Q: The target is a DUF7079 domain-containing protein from Burkholderiales: MALTPEELTQRAPVWIALSDLFVGKELQDYDIRSIADRLLESGFTLDDIESILRDEVAPVFGSNLGALAVTEMEGWNDASVIEAVSQYLSNPPGWLQRQVLQWKPADKLVESRWRTVLSLITR

The starting design is a 90-residue minibinder: MEERVRELLRRALAGRSSPESGVLNLSVTEEEYEAIVEYLRRLYRPHRGGVLVNVNPRKERDPETGREVMAVMIVLNPRALRILEEALAQ

Backbone model:
Amino acid sequence: MALTPEELTQRAPVWIALSDLFVGKELQDYDIRSIADRLLESGFTLDDIESILRDEVAPVFGSNLGALAVTEMEGWNDASVIEAVSQYLSNPPGWLQRQVLQWKPADKLVESRWRTVLSLITR
Amino acid sequence: MEERVRELLRRALAGRSSPESGVLNLSVTEEEYEAIVEYLRRLYRPHRGGVLVNVNPRKERDPETGREVMAVMIVLNPRALRILEEALAQ
């Protein structure tokens, strides 16, 4: 799926915010609120954000937590997040194999973090 | 095999979109992929704090040869990138 410049501009802040769910440190309340605030400011619906997390961000960052995980730190570089997700979405002939490879056992931590963010957004 | 891995990683660094990019792309054999993962684990073990490394392998078929290749995207945070660059400069 190729993104227009307008789609990239709109999605990039969402990608960056969601990538913060995929870091190896314990997220504090202020981290969770920052993610929630950035998502609320994005203009996307919650359904769209969940689709972006599931289909665009998680496939790129989801395996990290189980293989080369590290603990405390600054997060991902914003430009690298945009580049990585954009590249993933632009990679066409492997779609069937990508679906098979997306079944990752490490999603429970990210899912829990996401549920906490979602509770702040929907209260 | 380590020297081959280092050369593959140097090539991936040189091929980045910009010098600040933490996104590396490689097309390698499955054996080379396994060696790259082992190299990165060894490299980053003493630096576990502050390092984020994501390795995303995909099996693809080379349309020219029909052979299976591993298309690998590696994403590094700034600290991981600097450590790799320093290791490969030696």

How does it sit?

A: These structures and binding effects, however plausible, are only predictions. Binder Val23, Met73 and Val75 lie against the target helix carrying Ala84, where binder Ser17 and Ser21 hydrogen-bond to Glu83, and Asn25 to Gln87. A binder loop, including Leu52 and Asn54, meets target Val60, Phe61, Asn64 and Trp76. This design is the first parent; any variant that beats the parent succeeds it.

Q: Binder Asn77 grazes target Glu74, Gly75 and Trp76. Should Asn77Asp keep, gain or lose binding?

A: It is likely to lose binding. Contact stays faint, and despite new hydrogen bonds elsewhere, a negative charge near target Glu74 may be unwelcome.

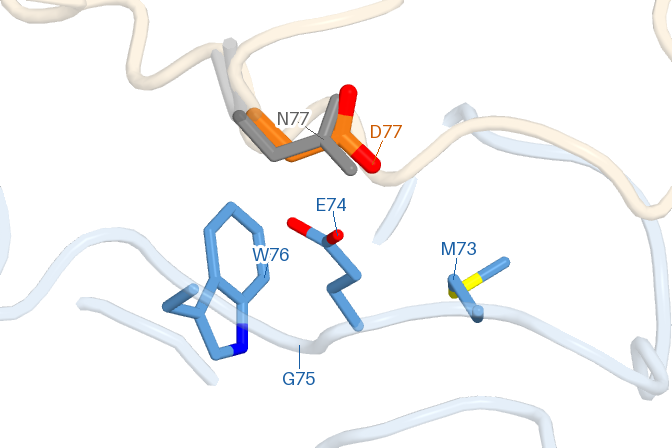
Asn77Asp near target Glu74 and Trp76, with the old side chain gray, the new orange and target residues blue. Each close-up shows one of several predicted models, with close polar atoms joined by dashes; the text goes by what most predictions agree on, which may be fewer bonds.

Q: Binder Val55 skims target Ser63. How would affinity compare with Val55Ile?

A: Predicted affinity is roughly unchanged. Isoleucine reaches target Leu65, apparently to little benefit.

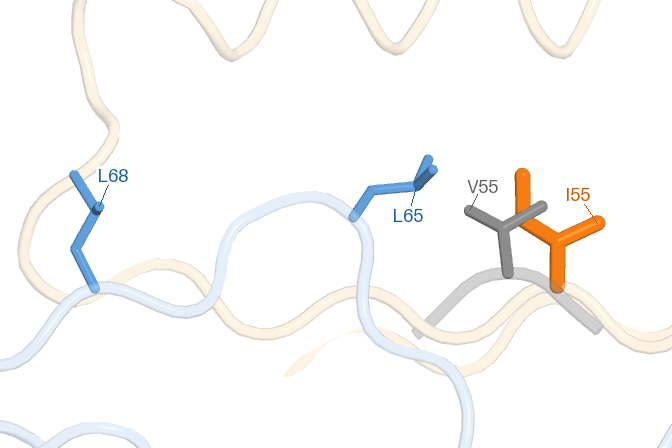
Val55Ile beside target Leu65 and Leu68.

Q: Binder Ser21 and Asn25 bond to target Glu83 and Gln87, Val51 brushes target Met73, and Lys59 has no lasting contact. Weaker or stronger with Ser21Ala/Asn25Gly/Val51Ala/Lys59Arg?

A: Far weaker in prediction, with no reliable placement. Losing those hydrogen bonds is a plausible cause, though the replacements cannot be separated.

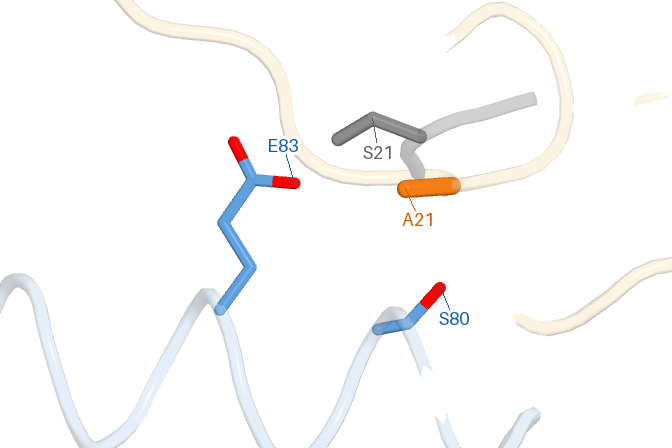
Ser21Ala with target Ser80 and Glu83.

Q: Neither binder Arg41 nor Glu60 steadily touches the target. Is Arg41Ala/Glu60Gln an upgrade?

A: More of a predicted sidegrade. Neither new residue engages, and binder Asn54 loses its bond to the target's Asn64 backbone without evident cost.

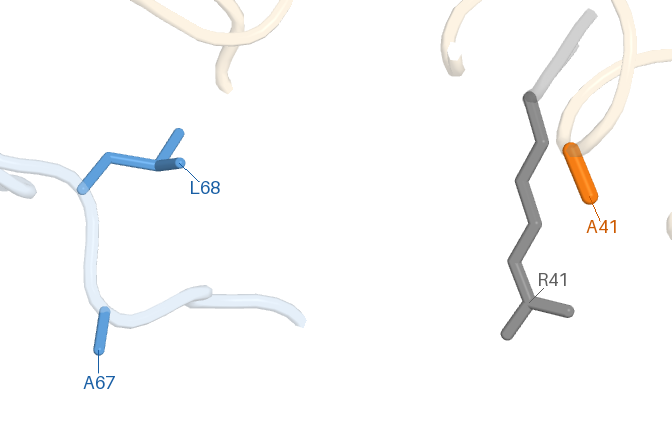
Arg41Ala with target Ala67 and Leu68.

Q: Binder Glu20 grazes target Ser80, and Arg58 target Asn91 and Arg98. Is Glu20Lys/Arg58Ala worse at binding?

A: No, it is modelled as equivalent. Lys20 still skims target Ser80, and Ala58 brushes Pro93 and Gln97. Such peripheral contacts seem tolerant of charge changes.

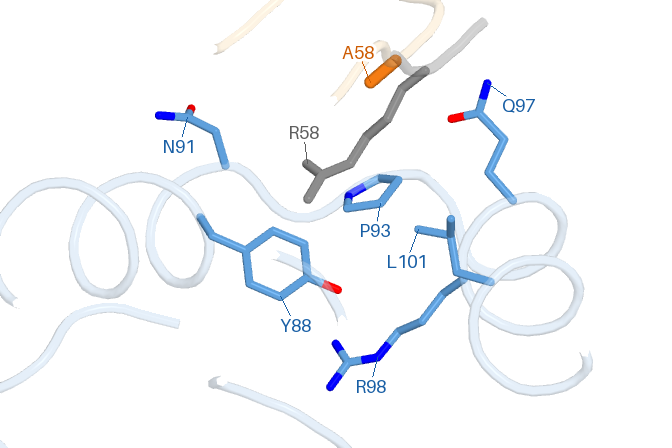
Arg58Ala near target Asn91, Pro93, Gln97 and Arg98.

Q: Binder Asn25 bonds to target Gln87, and Asn54 to Val60, Ser63 and Asn64, while Arg41 and Arg48 lack steady contacts. Does Asn25Lys/Arg41Leu/Arg48Glu/Asn54Trp improve recognition?

A: Predicted recognition worsens greatly, leaving no trustworthy arrangement. Tryptophan may be too bulky for asparagine's place, or the Gln87 bond may be missed.

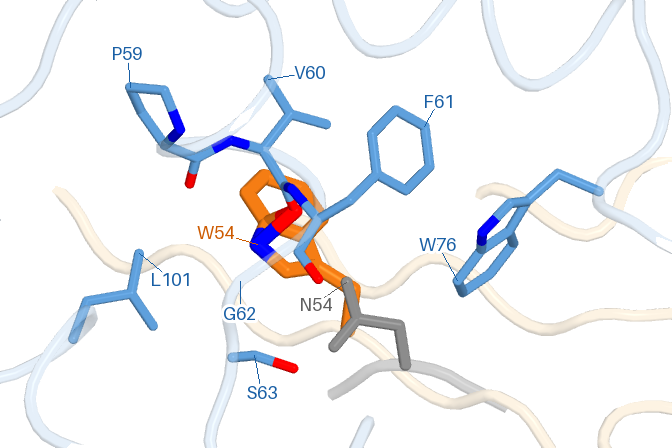
Asn54Trp among target Val60, Phe61, Ser63 and Trp76.

Q: Binder Leu52 rests against target Val23, Met73, Gly75 and Trp76; Arg58 only grazes target Asn91 and Arg98. Should Leu52Phe/Arg58Trp keep, gain or lose binding?

A: It is expected to lose binding. Phe52 adds target Glu74, and Trp58 meets Tyr88, Pro93 and Leu101, so the richer contacts do not explain the loss.

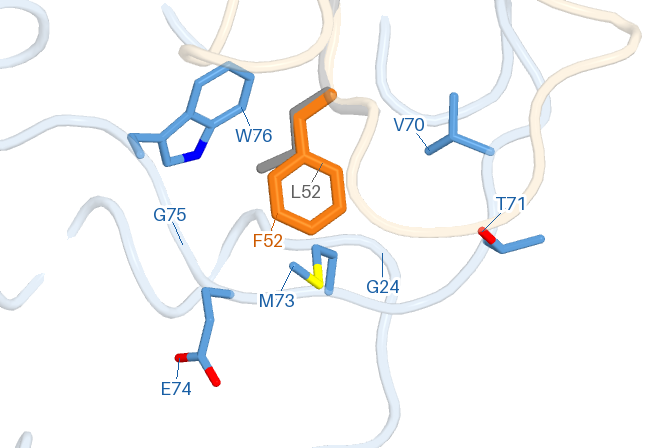
Leu52Phe beside target Met73, Glu74, Gly75 and Trp76.

Q: Binder Asn25 bonds to target Gln87, and Val75 lies against Trp76 and Ala84. How would affinity compare with Asn25Ala/Val75Ala?

A: Computed affinity is far lower, and the binder finds no convincing position. Alanines remove both a hydrogen-bonding group and hydrophobic bulk; either could matter.

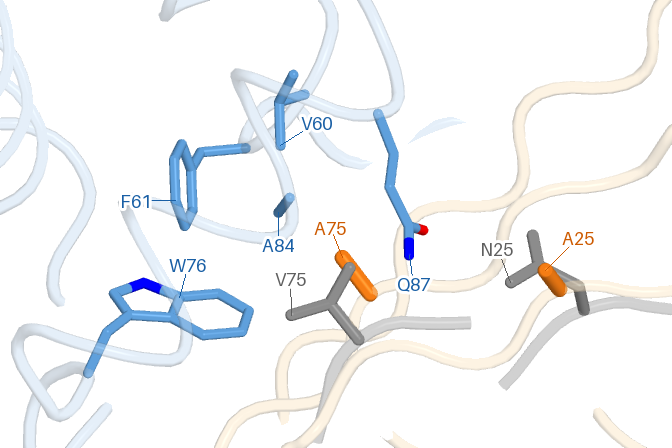
Val75Ala and Asn25Ala with target Trp76, Ala84 and Gln87.

Q: Besides its hydrogen bonds, binder Asn54 presses against target Phe61 and Trp76. Ala71 has no steady contact. Weaker or stronger with Asn54Pro/Ala71Pro?

A: Stronger, by prediction, making this the parent. Pro54 merely brushes target Ser63, Pro71 stays clear, and binder Met73 gains target Val60. With several contacts lost, the interface offers little explanation; proline may stiffen the backbone favorably.

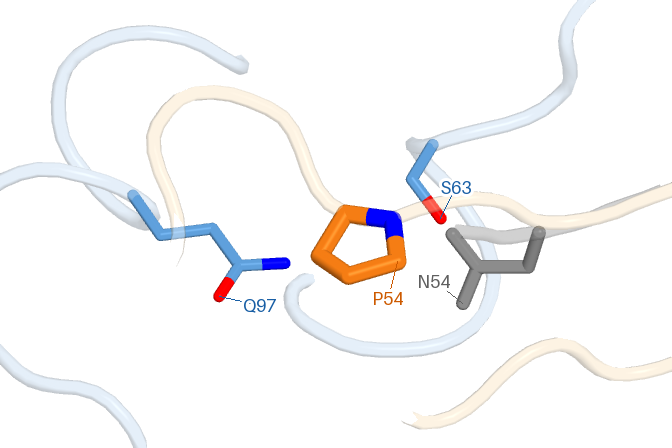
Asn54Pro near target Ser63 and Gln97, with the old binder overlaid on the new pose.

Q: Binder Val23 nestles against target Ser80, Glu83 and Ala84. Is Val23Arg an upgrade?

A: No, a large predicted downgrade, without a dependable binding position. A long, charged side chain probably cannot fit so close to the helix, even with target Glu83 nearby.

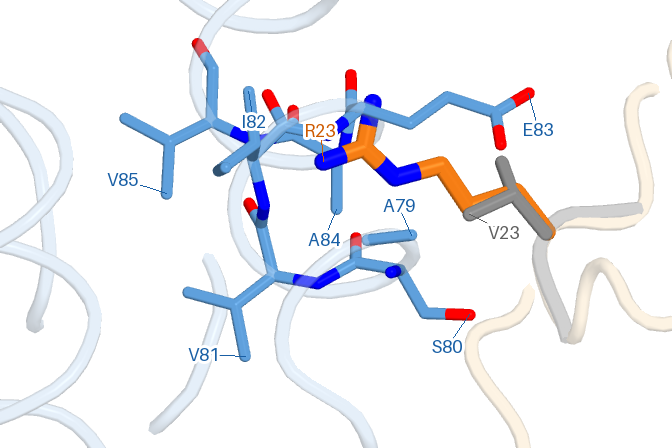
Val23Arg against target Ser80, Glu83 and Ala84, with the variant overlaid on the earlier design's pose.

Q: Binder Met73 contacts target Val60, Ala84 and Gln87. Is Met73Leu worse at binding?

A: Yes, it is predicted to be worse. Leucine loses Val60 and only skims the other two, suggesting that methionine's flexible reach matters.

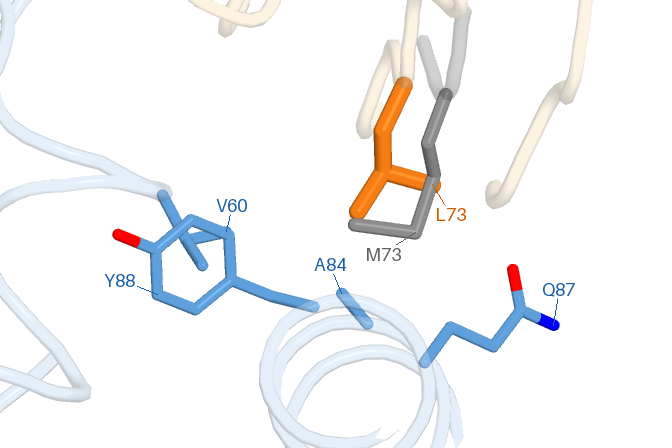
Met73Leu with target Val60, Ala84, Gln87 and Tyr88.

Q: Binder Val23 sits on target Ser80, Glu83 and Ala84, while His47 has no steady partner. Does Val23Ser/His47Tyr improve recognition?

A: Modelled recognition worsens sharply, with no credible placement. Tyr47 may contribute, but the serine and arginine results together suggest that position 23 needs a compact hydrophobic side chain.

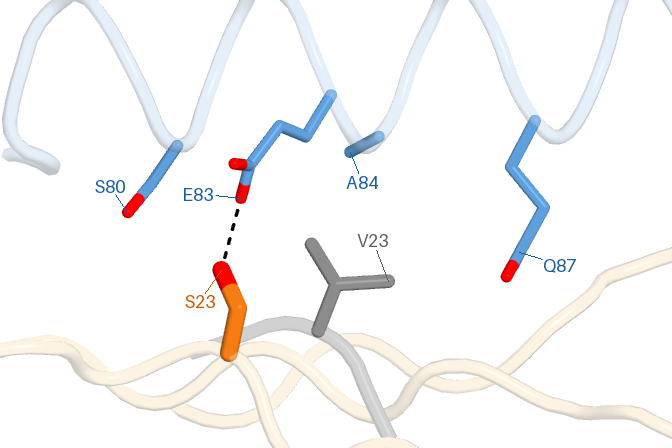
Val23Ser facing target Ser80, Glu83 and Ala84.

Q: Binder Val53 touches target Leu65 and bonds through its backbone to Ser63; Pro78 grazes target Gly75 and Asn77. Should Val53Phe/Pro78His keep, gain or lose binding?

A: It is likely to lose binding. Phe53 only brushes target Ser63, His78 disengages, and binder Val75 leaves target Ala84. Either larger residue might unsettle the fit.

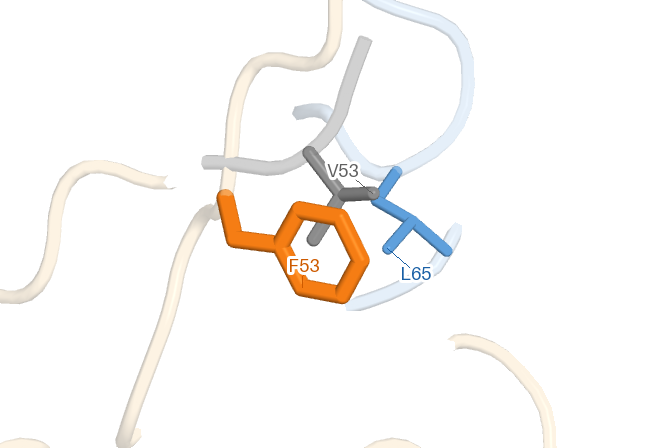
Val53Phe near target Leu65, with the old binder overlaid on the new pose.

Q: Binder Leu52 now contacts target Asn64, and Arg58 meets Pro93 and bonds to Pro92's backbone. His47 and Arg48 lack steady partners. How would affinity compare with His47Ser/Arg48Glu/Leu52Phe/Arg58His?

A: Lower affinity is predicted. The binder shifts: Phe52 meets target Leu68, Ser47 and His58 touch only lightly, and Glu48 stays clear. Both Phe52 variants fall behind, though neither isolates it.

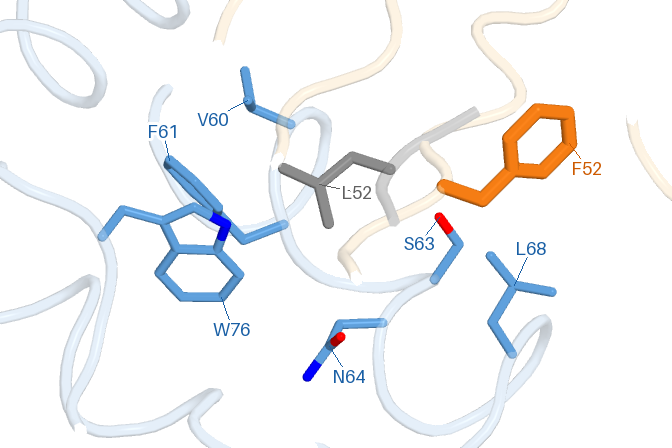
Leu52Phe with target Asn64, Leu68 and Trp76.

Q: Binder Gly49, Val55, Pro57 and Met70 all lack lasting target contacts. Weaker or stronger with Gly49Glu/Val55Ile/Pro57Gly/Met70Lys?

A: Stronger in the predictions, so it becomes the parent. Only Glu49 engages, against target Met73. Elsewhere, binder Glu20's backbone bonds to target Asn77 and binder Asn77 meets target Glu74, while binder Met73 leaves Val60. The loop may settle better, but no single replacement can take credit.

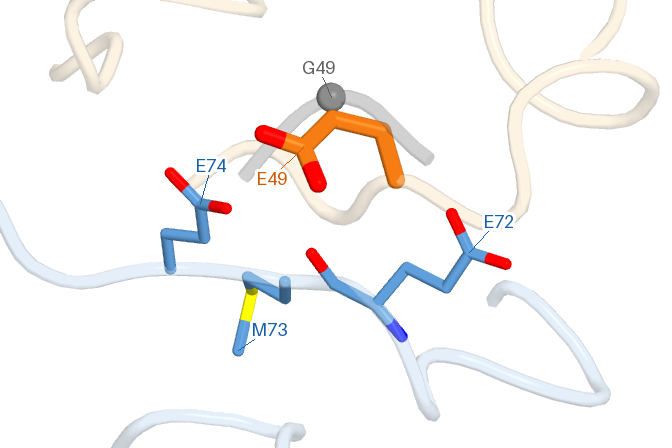
Gly49Glu beside target Glu72, Met73 and Glu74.

Q: Binder Asn56 now just skims target Pro93. Is Asn56Leu an upgrade?

A: Yes, a predicted upgrade, and the new parent. Leucine lies against target Tyr88, whose ring probably suits a hydrophobic neighbor. Binder Arg41 also reaches target Leu65, and Arg48 bonds to the backbone of target Val70 and Glu72.

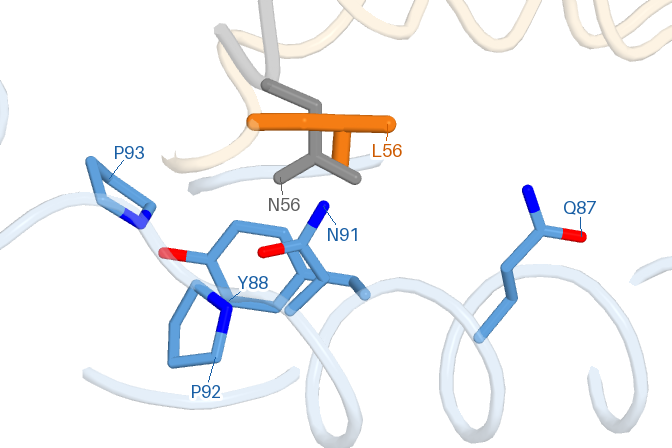
Asn56Leu near target Tyr88 and Pro93.

Q: With binder Leu56 against target Tyr88, is Leu56Gln worse at binding?

A: Yes, computed binding is worse. Glutamine leaves Tyr88 and only brushes target Trp95, Leu96 and Gln97, while binder Glu49 sits near the like-charged target Glu74. Both polar amides trail leucine, supporting a hydrophobic preference here.

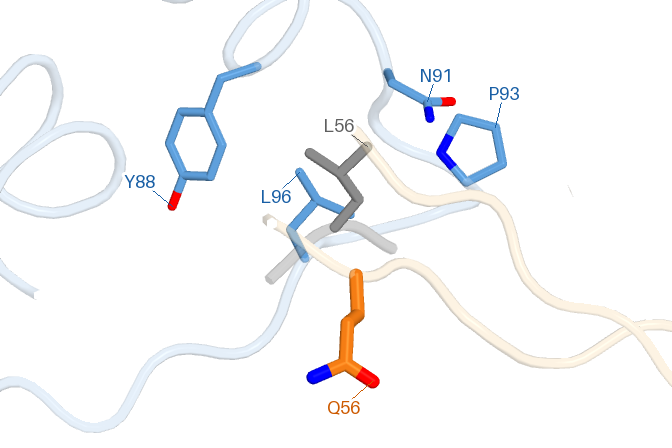
Leu56Gln with target Tyr88, Pro93 and Leu96.

Q: Binder Arg41 contacts target Leu65 and bonds to its backbone, Glu49 meets target Met73, Pro54 meets Val60 and Ser63, and Gly57 pairs backbones with Asn91. Does Arg41Leu/Glu49Gly/Pro54Asn/Gly57Pro improve recognition?

A: Predicted recognition is far worse, and the binder shifts. Asn54 regains target Phe61 and Trp76 and Leu41 still touches Leu65, but Gly49 and Pro57 make only faint contact. The hydrogen bonds from binder positions 20, 41, 48 and 57 disappear, which together may explain the drop.

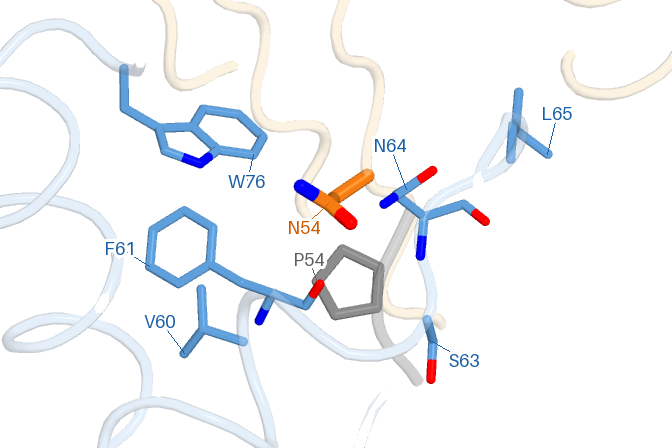
Pro54Asn among target Val60, Phe61, Ser63 and Trp76, with the old binder overlaid on the new pose.

Q: Which design is best overall?

A: The one carrying Gly49Glu/Asn54Pro/Val55Ile/Asn56Leu/Pro57Gly/Met70Lys/Ala71Pro, predicted to bind far better than the start, with a confidently modelled interface: MEERVRELLRRALAGRSSPESGVLNLSVTEEEYEAIVEYLRRLYRPHREGVLVPILGRKERDPETGREVKPVMIVLNPRALRILEEALAQ

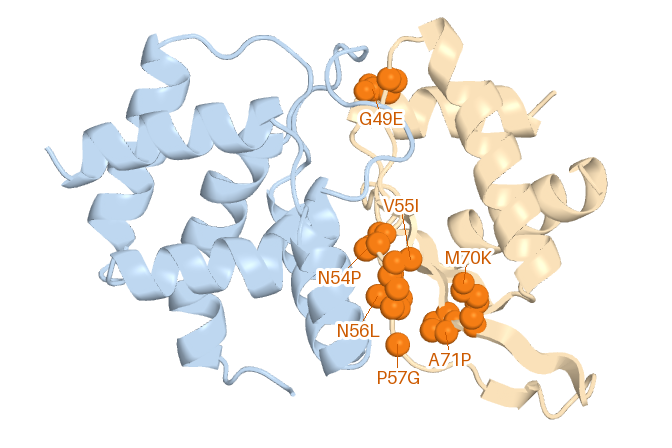
The final complex, with the target pale blue, the binder pale orange and side chains differing from the start as orange spheres.

Q: What does this target want from a binder?

A: Around target Ala84, the predictions favor close hydrophobic contact: compact Val23 and Val75, and the longer Met73. Beside these, binder Ser17 and Ser21 supply hydrogen bonds to target Glu83, and Asn25 to Gln87. Every variant altering Asn25 fares badly, though it never changes alone.

In the binder's loop, they favor a hydrophobic residue at 56 against target Tyr88, with Leu52 against Phe61 and Trp76, Val53 against Leu65, and Ile55 against Pro93 and Leu101. Binder Arg41 bonds to target Leu65's backbone, and Arg48 forms a salt bridge with Glu72. Glu49, Pro54 and Gly57 are supported only in combination with other replacements.

The predictions argue against arginine at binder position 23, leucine at 73, polar amides at 56 and aspartate at 77. Less certainly, they discourage serine at 23, alanine at 75 and aromatic rings at 52 to 54.